User: The target is the GSKIP domain-containing protein from Smittium megazygosporum.

Target sequence: MQDLNEELENSLKDHSYGILGYRILQSDKESSPRAYVDLLEGVTLLLQISIRGYNTVEIESNGTDNAATGKIKVGSTYESLTALLRQNSGGFREKMYTELYSALEKVKNE

Starting minibinder: SSELNLTDEELAERKRLLEEAKEALEAAKEAAPGDEKMEAVLDKIEEILEKKPDRIGNRLLKMIIEFLKDFVRNQ

Modelled complex:
Amino acid sequence: MQDLNEELENSLKDHSYGILGYRILQSDKESSPRAYVDLLEGVTLLLQISIRGYNTVEIESNGTDNAATGKIKVGSTYESLTALLRQNSGGFREKMYTELYSALEKVKNE
Amino acid sequence: SSELNLTDEELAERKRLLEEAKEALEAAKEAAPGDEKMEAVLDKIEEILEKKPDRIGNRLLKMIIEFLKDFVRNQ
């Protein structure tokens, strides 16, 4: 059986370029692992991983009315953390494109 | 050691990701006629995948795949 706690941590580390931070929650027992993820928009997601994929359990804002909060889909399951973040965070998409373009430029004159 | 096991499994996943990236690239090329900026990005991706696949880790391959699929979906 795959260790979902390890998968969640590795996945969050791999996406740290496009988020403000994350905090993995202590697992009680056999429950699906969860983490708080702070988006660049100032919104915090309670993220969950299961055998079905990644989903947002809950959304917290920083107390400011934030248009990004209205675009976030609670309950939808994504096959990867990348898909979840790309669909729910415009700031993440911009960082992802910048990271991609940078990597492509690094290889261009070889 | 776990690095050796991870390397073997990672190589297998890498082959699958490379094939998936090529398929996504072809789909994106068909979806992008007339977009010169996108065509230039697609050409760079294609060149790297053909000539320098060893320069791309699995993380970047996944990013390329998701980028291409997102582009096709939004056409």
């Amino acid at each position: 059986m795959q260790d979902l706690n390890e998968e969640l941590e590795n996945s969050l580390k791999d996406h740290s370029y496009g988020i403000l931070g994350y905090r993995i929650l202590q697992s009680d027992k056999e429950s699906s692992p969860r983490a708080y993820v702070d988006l660049l928009e100032g919104v915090t997601l309670l993220l969950q991983i299961s055998i079905r994929g990644y989903n947002t359990v809950e959304i917290e804002s920083n107390g400011t009315d934030n248009a990004a909060t209205g675009k976030i889909k609670v309950g939808s399951t994504y096959e990867s953390l990348t898909a979840l973040l790309r669909q729910n965070s415009g700031g993440f998409r911009e960082k992802m494109y910048t990271e991609l373009y940078s990597a492509l430029e690094k290889v261009k004159n070889e | 050691s776990s690095e050796l096991n991870l390397t073997d499994e990672e190589l297998a996943e890498r082959k699958r990701l490379l094939e998936e990236a090529k398929e996504a690239l072809e789909a994106a090329k068909e979806a992008a006629p007339g977009d010169e900026k996108m065509e230039a990005v697609l050409d760079k991706i294609e060149e790297i995948l053909e000539k320098k696949p060893d320069r791309i880790g699995n993380r970047l391959l996944k990013m390329i795949i998701e980028f291409l699929k997102d582009f096709v979906r939004n056409q």

Reply: All structures and binding effects here are model predictions, and experiments might show something different.

User: The first candidate carries p.Arg59Lys, in the binder's third helix, where arginine forms a salt bridge with the target's Glu99. What happens?

Reply: It ranks about the same, so the starting design stays. Lys59 finds no lasting partner, and salt bridges from binder Arg55 to target Glu110 and binder Glu66 to target Arg86 also disappear. These charge pairs seem to contribute little.

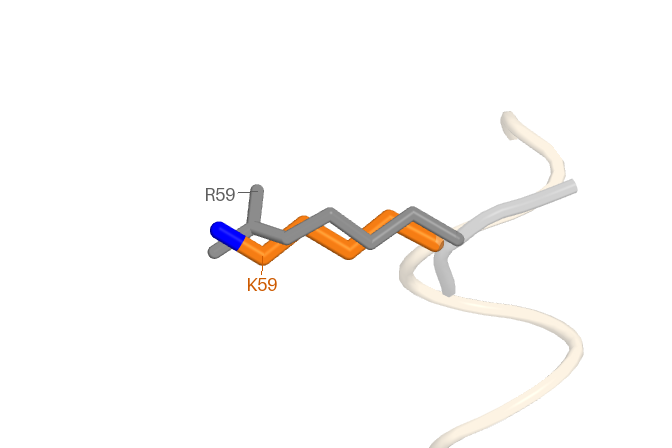
Close-up of p.Arg59Lys with the old binder laid onto the new pose, old side chain gray and new one orange; target residues, blue in these close-ups, are too distant to appear here. These views use one predicted model apiece and draw its polar contacts as dashes; the discussion ignores those that don't recur across predictions.

User: Ile64, in the same helix, only grazes the target's Leu100. What does p.Ile64Tyr do?

Reply: Predicted binding is weaker, and the mutation is dropped. Tyr64 cannot be placed reliably, so the cause is uncertain, though a large polar ring may fit poorly beside that leucine.

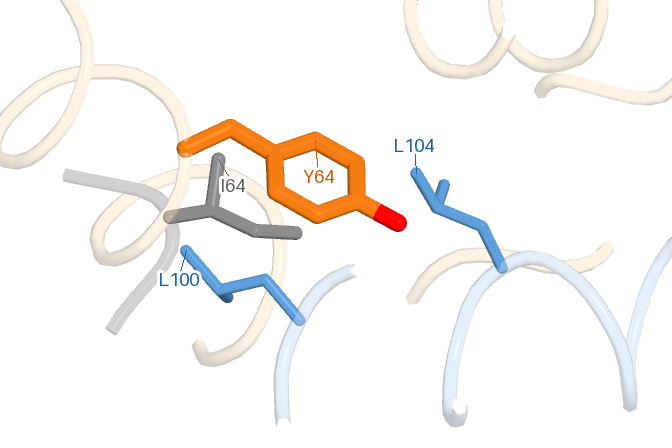
The p.Ile64Tyr mutation with target Leu100 and Leu104.

User: And p.Phe67Ile? This third-helix phenylalanine rests against the target's Tyr97 and Leu100.

Reply: The predicted effect is neutral, and the starting design is kept. Ile67 holds on to Leu100 and trades Tyr97 for target Met96. Binder Arg73 gains a salt bridge to target Glu79 and binder Arg55 leans on target Glu110, while binder Glu66 loses its bridge. A smaller hydrophobic side chain apparently serves about as well as phenylalanine.

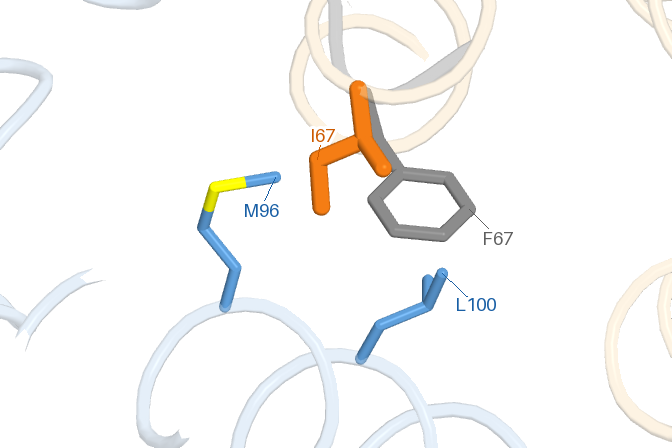
The p.Phe67Ile mutation with target Met96 and Leu100, the old binder laid onto the new pose.

User: Next door, binder Glu66 touches the target's Thr82 and pairs with its Arg86. How does p.Glu66Ala fare?

Reply: Predicted affinity is essentially unchanged, so nothing is carried forward. The alanine's placement is uncertain, but it cannot form a salt bridge, which suggests that this one is dispensable.

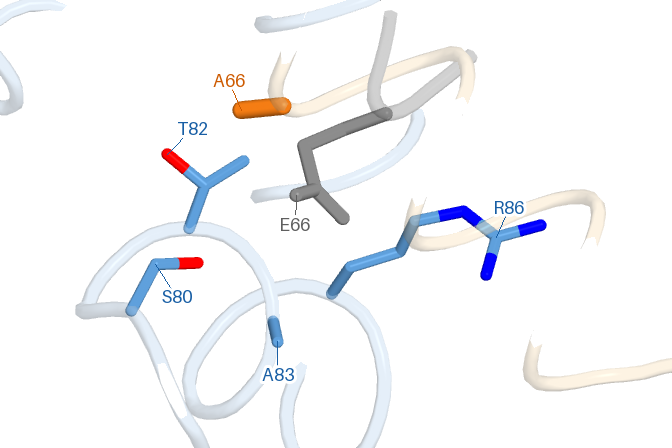
The p.Glu66Ala mutation with target Ser80, Thr82, Ala83 and Arg86.

User: What about p.Arg59Tyr, replacing the arginine that pairs with the target's Glu99?

Reply: This candidate ranks level with the starting design and is not adopted. Tyr59 lies against target Asp14 and hydrogen-bonds to its backbone, while binder Val41 picks up target Tyr101. With arginine, lysine and tyrosine faring alike, position 59 looks tolerant.

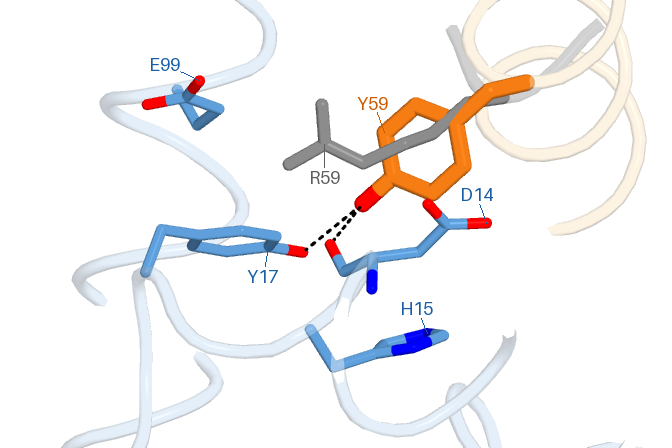
The p.Arg59Tyr mutation with target Asp14, His15, Tyr17 and Glu99.

User: Late in the third helix, Arg73 sits near another positive charge, the target's Arg86. What comes of p.Arg73Ser?

Reply: The ranking hardly moves, and the starting design stays. Ser73 makes no persistent contact. Binder Val41 and Arg55 gain contacts with target Tyr101 and Glu110, respectively, and binder Glu66 loses its salt bridge. Any repulsion between the arginines is probably mild, perhaps because water screens it.

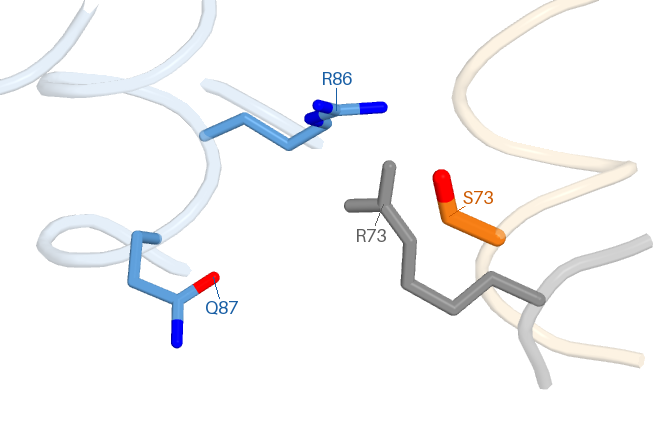
The p.Arg73Ser mutation with target Arg86 and Gln87.

User: In the binder's second helix, Ile45 leans on the target's Leu104. What is the effect of p.Ile45Trp?

Reply: The candidate ranks lower and is set aside. The prediction gives no dependable position for Trp45. Its double ring may be too bulky for the space where isoleucine meets the target helix.

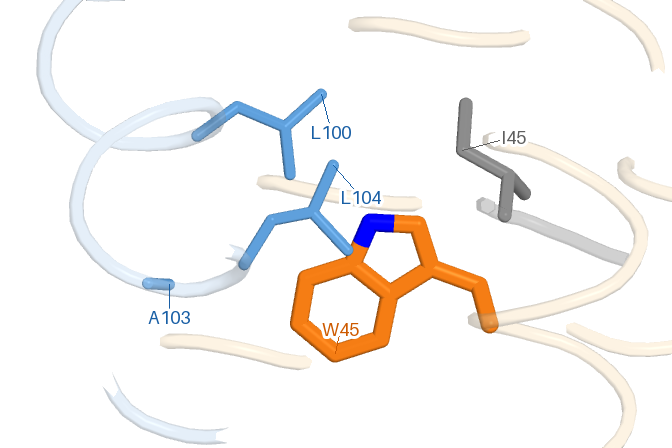
The p.Ile45Trp mutation with target Leu100, Ala103 and Leu104.

User: Now p.Phe67Tyr, which adds a hydroxyl to the ring lying against the target's Tyr97 and Leu100?

Reply: Predicted binding is much stronger, and this becomes the best design so far. Tyr67 keeps both contacts and extends to target Met96 and Arg86. Binder Lys37 and Val41 settle against target Tyr97, and binder Glu66 exchanges its salt bridge for a hydrogen bond to target Ser80. Tyrosine plausibly suits a spot where a hydrophobic patch meets polar surface, although no hydrogen bond from its hydroxyl is seen.

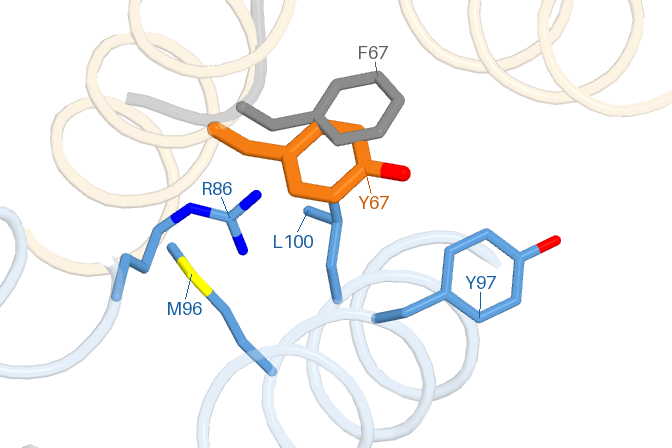
The p.Phe67Tyr mutation with target Arg86, Met96, Tyr97 and Leu100.

User: From there, what does p.Tyr67Lys do to the position touching the target's Arg86, Met96, Tyr97 and Leu100?

Reply: Predicted affinity decreases sharply, so Tyr67 stays. The lysine's position is unresolved. It would probably bring a positive charge onto hydrophobic surface and close to Arg86, a cost that phenylalanine, isoleucine and tyrosine all avoid.

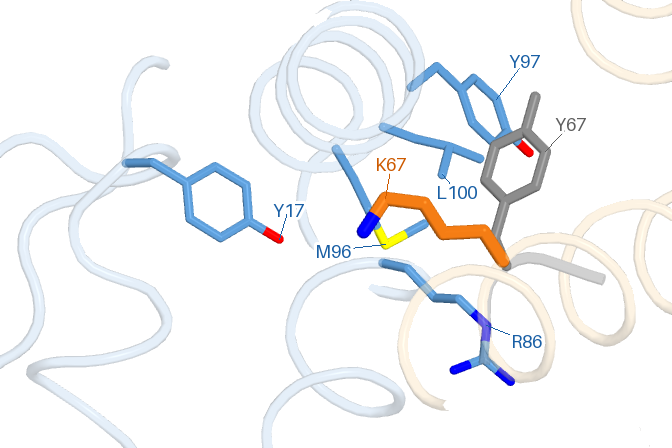
The p.Tyr67Lys mutation with target Tyr17, Arg86, Met96, Tyr97 and Leu100.

User: Leu60, in the binder's third helix, sits against the target's Ala103. How does p.Leu60Phe compare?

Reply: It ranks far worse than the best design so far and is discarded. There is no trustworthy placement for Phe60. Alanine's tiny side chain lets a partner come close to the target helix, and a rigid ring may not fit where leucine does.

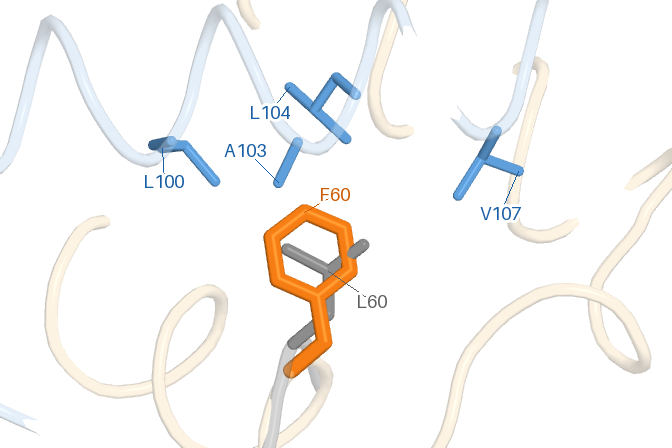
The p.Leu60Phe mutation with target Leu100, Ala103, Leu104 and Val107, the variant laid onto the earlier design's pose.

User: And p.Leu60Tyr, at that same contact with the target's Ala103?

Reply: The predicted effect is strongly negative, and Leu60 is retained. Tyr60 cannot be located with confidence either. Since the ring fares badly with or without a hydroxyl, size and shape are the likelier problem.

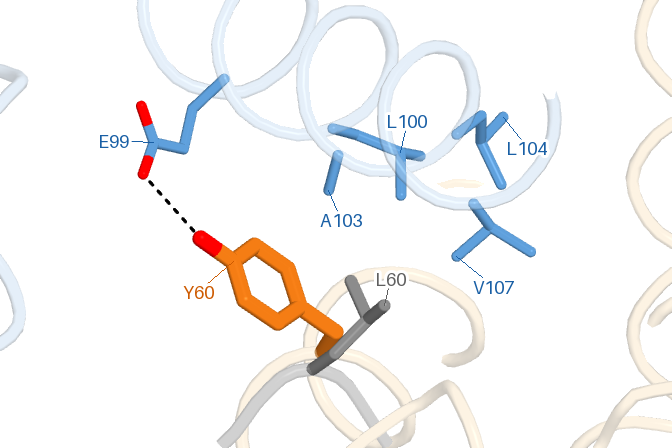
The p.Leu60Tyr mutation with target Glu99, Leu100, Ala103, Leu104 and Val107.

User: In the second helix, Val41 now touches the target's Tyr97. What happens with p.Val41Asp?

Reply: Predicted binding is far weaker, so the mutation is rejected. Asp41 merely brushes target Tyr101. Binder Lys37 loses target Tyr97, and binder Lys44 loses target Tyr101 and Leu104. New contacts, from binder Leu60 and Ile64 to target Leu104 and binder Lys62 to target Asp14, do not compensate. A short, charged side chain is probably a poor match for this aromatic surface.

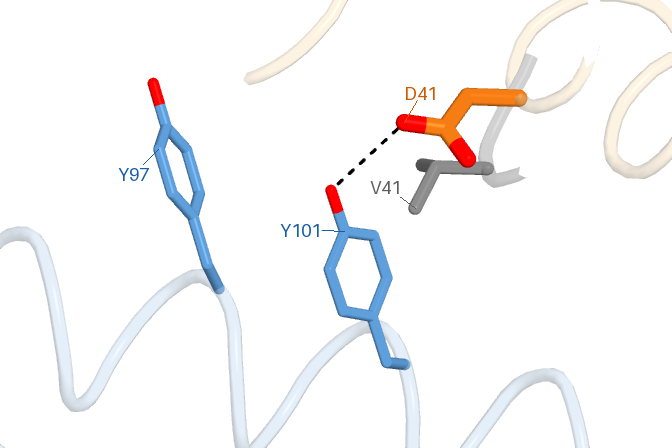
The p.Val41Asp mutation with target Tyr97 and Tyr101.

User: What if that valine beside the target's Tyr97 changes through p.Val41Met?

Reply: Predicted affinity increases, making this the best design so far, with Met41 joining Tyr67. The methionine reaches across target Tyr97, Leu100 and Tyr101. Binder Ile48 gains contact with target Lys108, while binder Ile45 loses target Leu104. A longer, flexible hydrophobic chain likely fills space that valine leaves open.

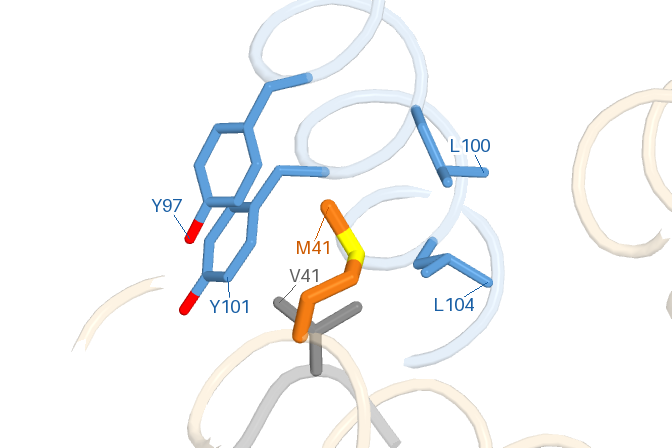
The p.Val41Met mutation with target Tyr97, Leu100, Tyr101 and Leu104.

User: In this design, Met63 of the third helix nestles among the target's Tyr17, Met96, Glu99 and Leu100. What does p.Met63Gln give?

Reply: The candidate ranks much lower, and Met63 stays. Gln63 retains only Leu100. Binder Ile64 gains target Leu104, but Lys52, in a binder loop, loses its hold on target Val107 and Lys108. Glutamine is about as long as methionine, so its polar amide is the probable mismatch in this largely hydrophobic site.

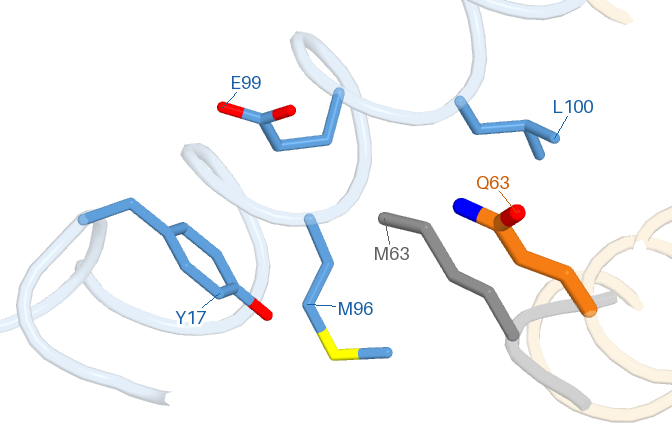
The p.Met63Gln mutation with target Tyr17, Met96, Glu99 and Leu100.

User: Phe71, further along that helix, has no consistent contact with the target. How about p.Phe71Trp?

Reply: Predicted binding is about the same, and the mutation is not kept. Trp71 just skims target Arg86. The position seems too peripheral for a larger ring to add much.

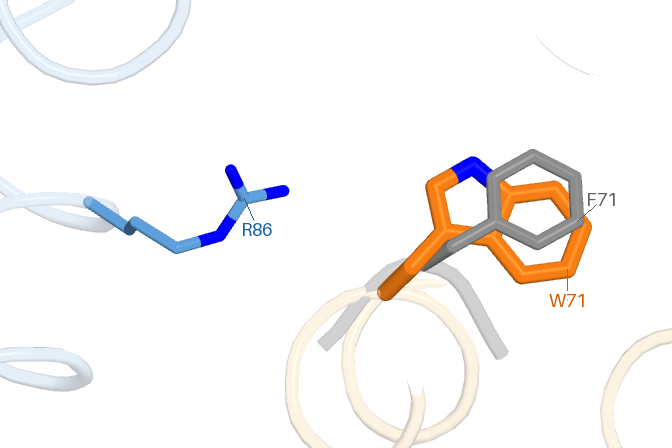
The p.Phe71Trp mutation with target Arg86.

User: Binder Met41 spans the target's Tyr97, Leu100 and Tyr101. What is predicted for p.Met41Trp?

Reply: It ranks far worse, so Met41 remains. Trp41 keeps those contacts and adds target Leu104, which binder Leu60 also reaches. Salt bridges form from binder Arg59 to target Glu99 and binder Asp70 to target Arg93. However, binder Lys37 loses its packing and backbone hydrogen bond with target Tyr97, and binder Lys44 loses target Tyr101. The bulky ring may displace its neighbors, so touching more of the target need not mean fitting better.

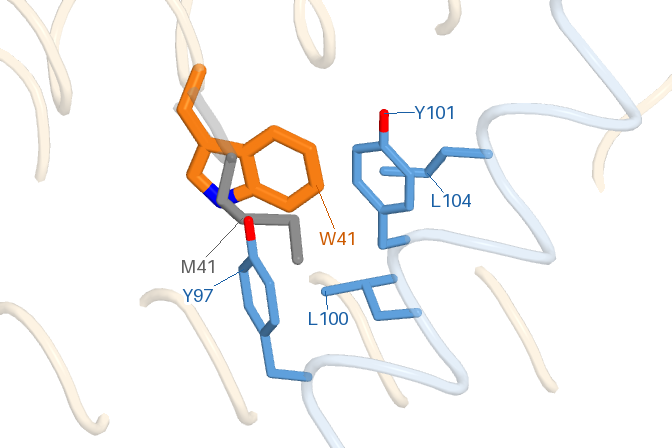
The p.Met41Trp mutation with target Tyr97, Leu100, Tyr101 and Leu104.

User: And p.Met63Phe, where the binder's methionine meets the target's Tyr17, Met96, Glu99 and Leu100?

Reply: Predicted affinity decreases steeply, and the mutation is left out. Phe63 keeps those contacts except Tyr17. Hydrogen bonds from binder Arg59 to the target's Asp14 backbone and binder Glu66 to target Ser80 vanish, and binder Tyr67 loses target Arg86. Taken with the glutamine result, this suggests the site needs flexibility as well as hydrophobicity.

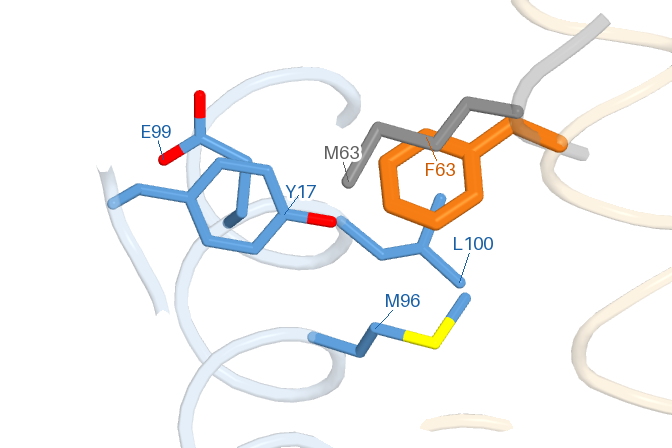
The p.Met63Phe mutation with target Tyr17, Met96, Glu99 and Leu100.

User: Which design is best overall?

Reply: The one combining p.Phe67Tyr and p.Val41Met. It ranks far higher than the starting design, and its interface is predicted with confidence.

Final sequence: SSELNLTDEELAERKRLLEEAKEALEAAKEAAPGDEKMEAMLDKIEEILEKKPDRIGNRLLKMIIEYLKDFVRNQ

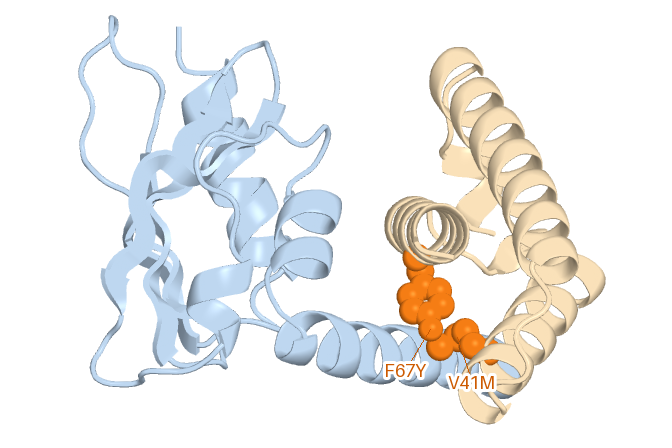
The whole final complex, with the target pale blue, the binder pale orange and the side chains that differ from the start as orange spheres.

User: What does this target want from a binder?

Reply: The predictions favor close-fitting, mostly hydrophobic side chains along the target helix from Met96 to Val107. At binder position 67 they favor tyrosine, bridging target Met96, Tyr97 and Leu100 to Arg86. Flexible methionine is preferred at 41, against target Tyr97, Leu100 and Tyr101, and at 63, among target Tyr17, Met96, Glu99 and Leu100. Leucine suits position 60, opposite target Ala103.

Around this core, binder Lys37 contacts target Tyr97, Ile48 and Lys52 meet the end of the target helix, and binder Lys44, Glu47 and Asp70 pair with target Glu105, Lys108 and Arg86, respectively. None of these is mutated, so their individual worth is unknown. Binder positions 59, 66, 71 and 73 tolerate the substitutions tried, with no clear predicted gain.

The predictions argue against charge or an amide in the core, as with binder Asp41, Lys67 and Gln63, and against large rings at positions 41, 45, 60, 63 and 64. They favor side chains that match the available space and leave neighboring contacts intact.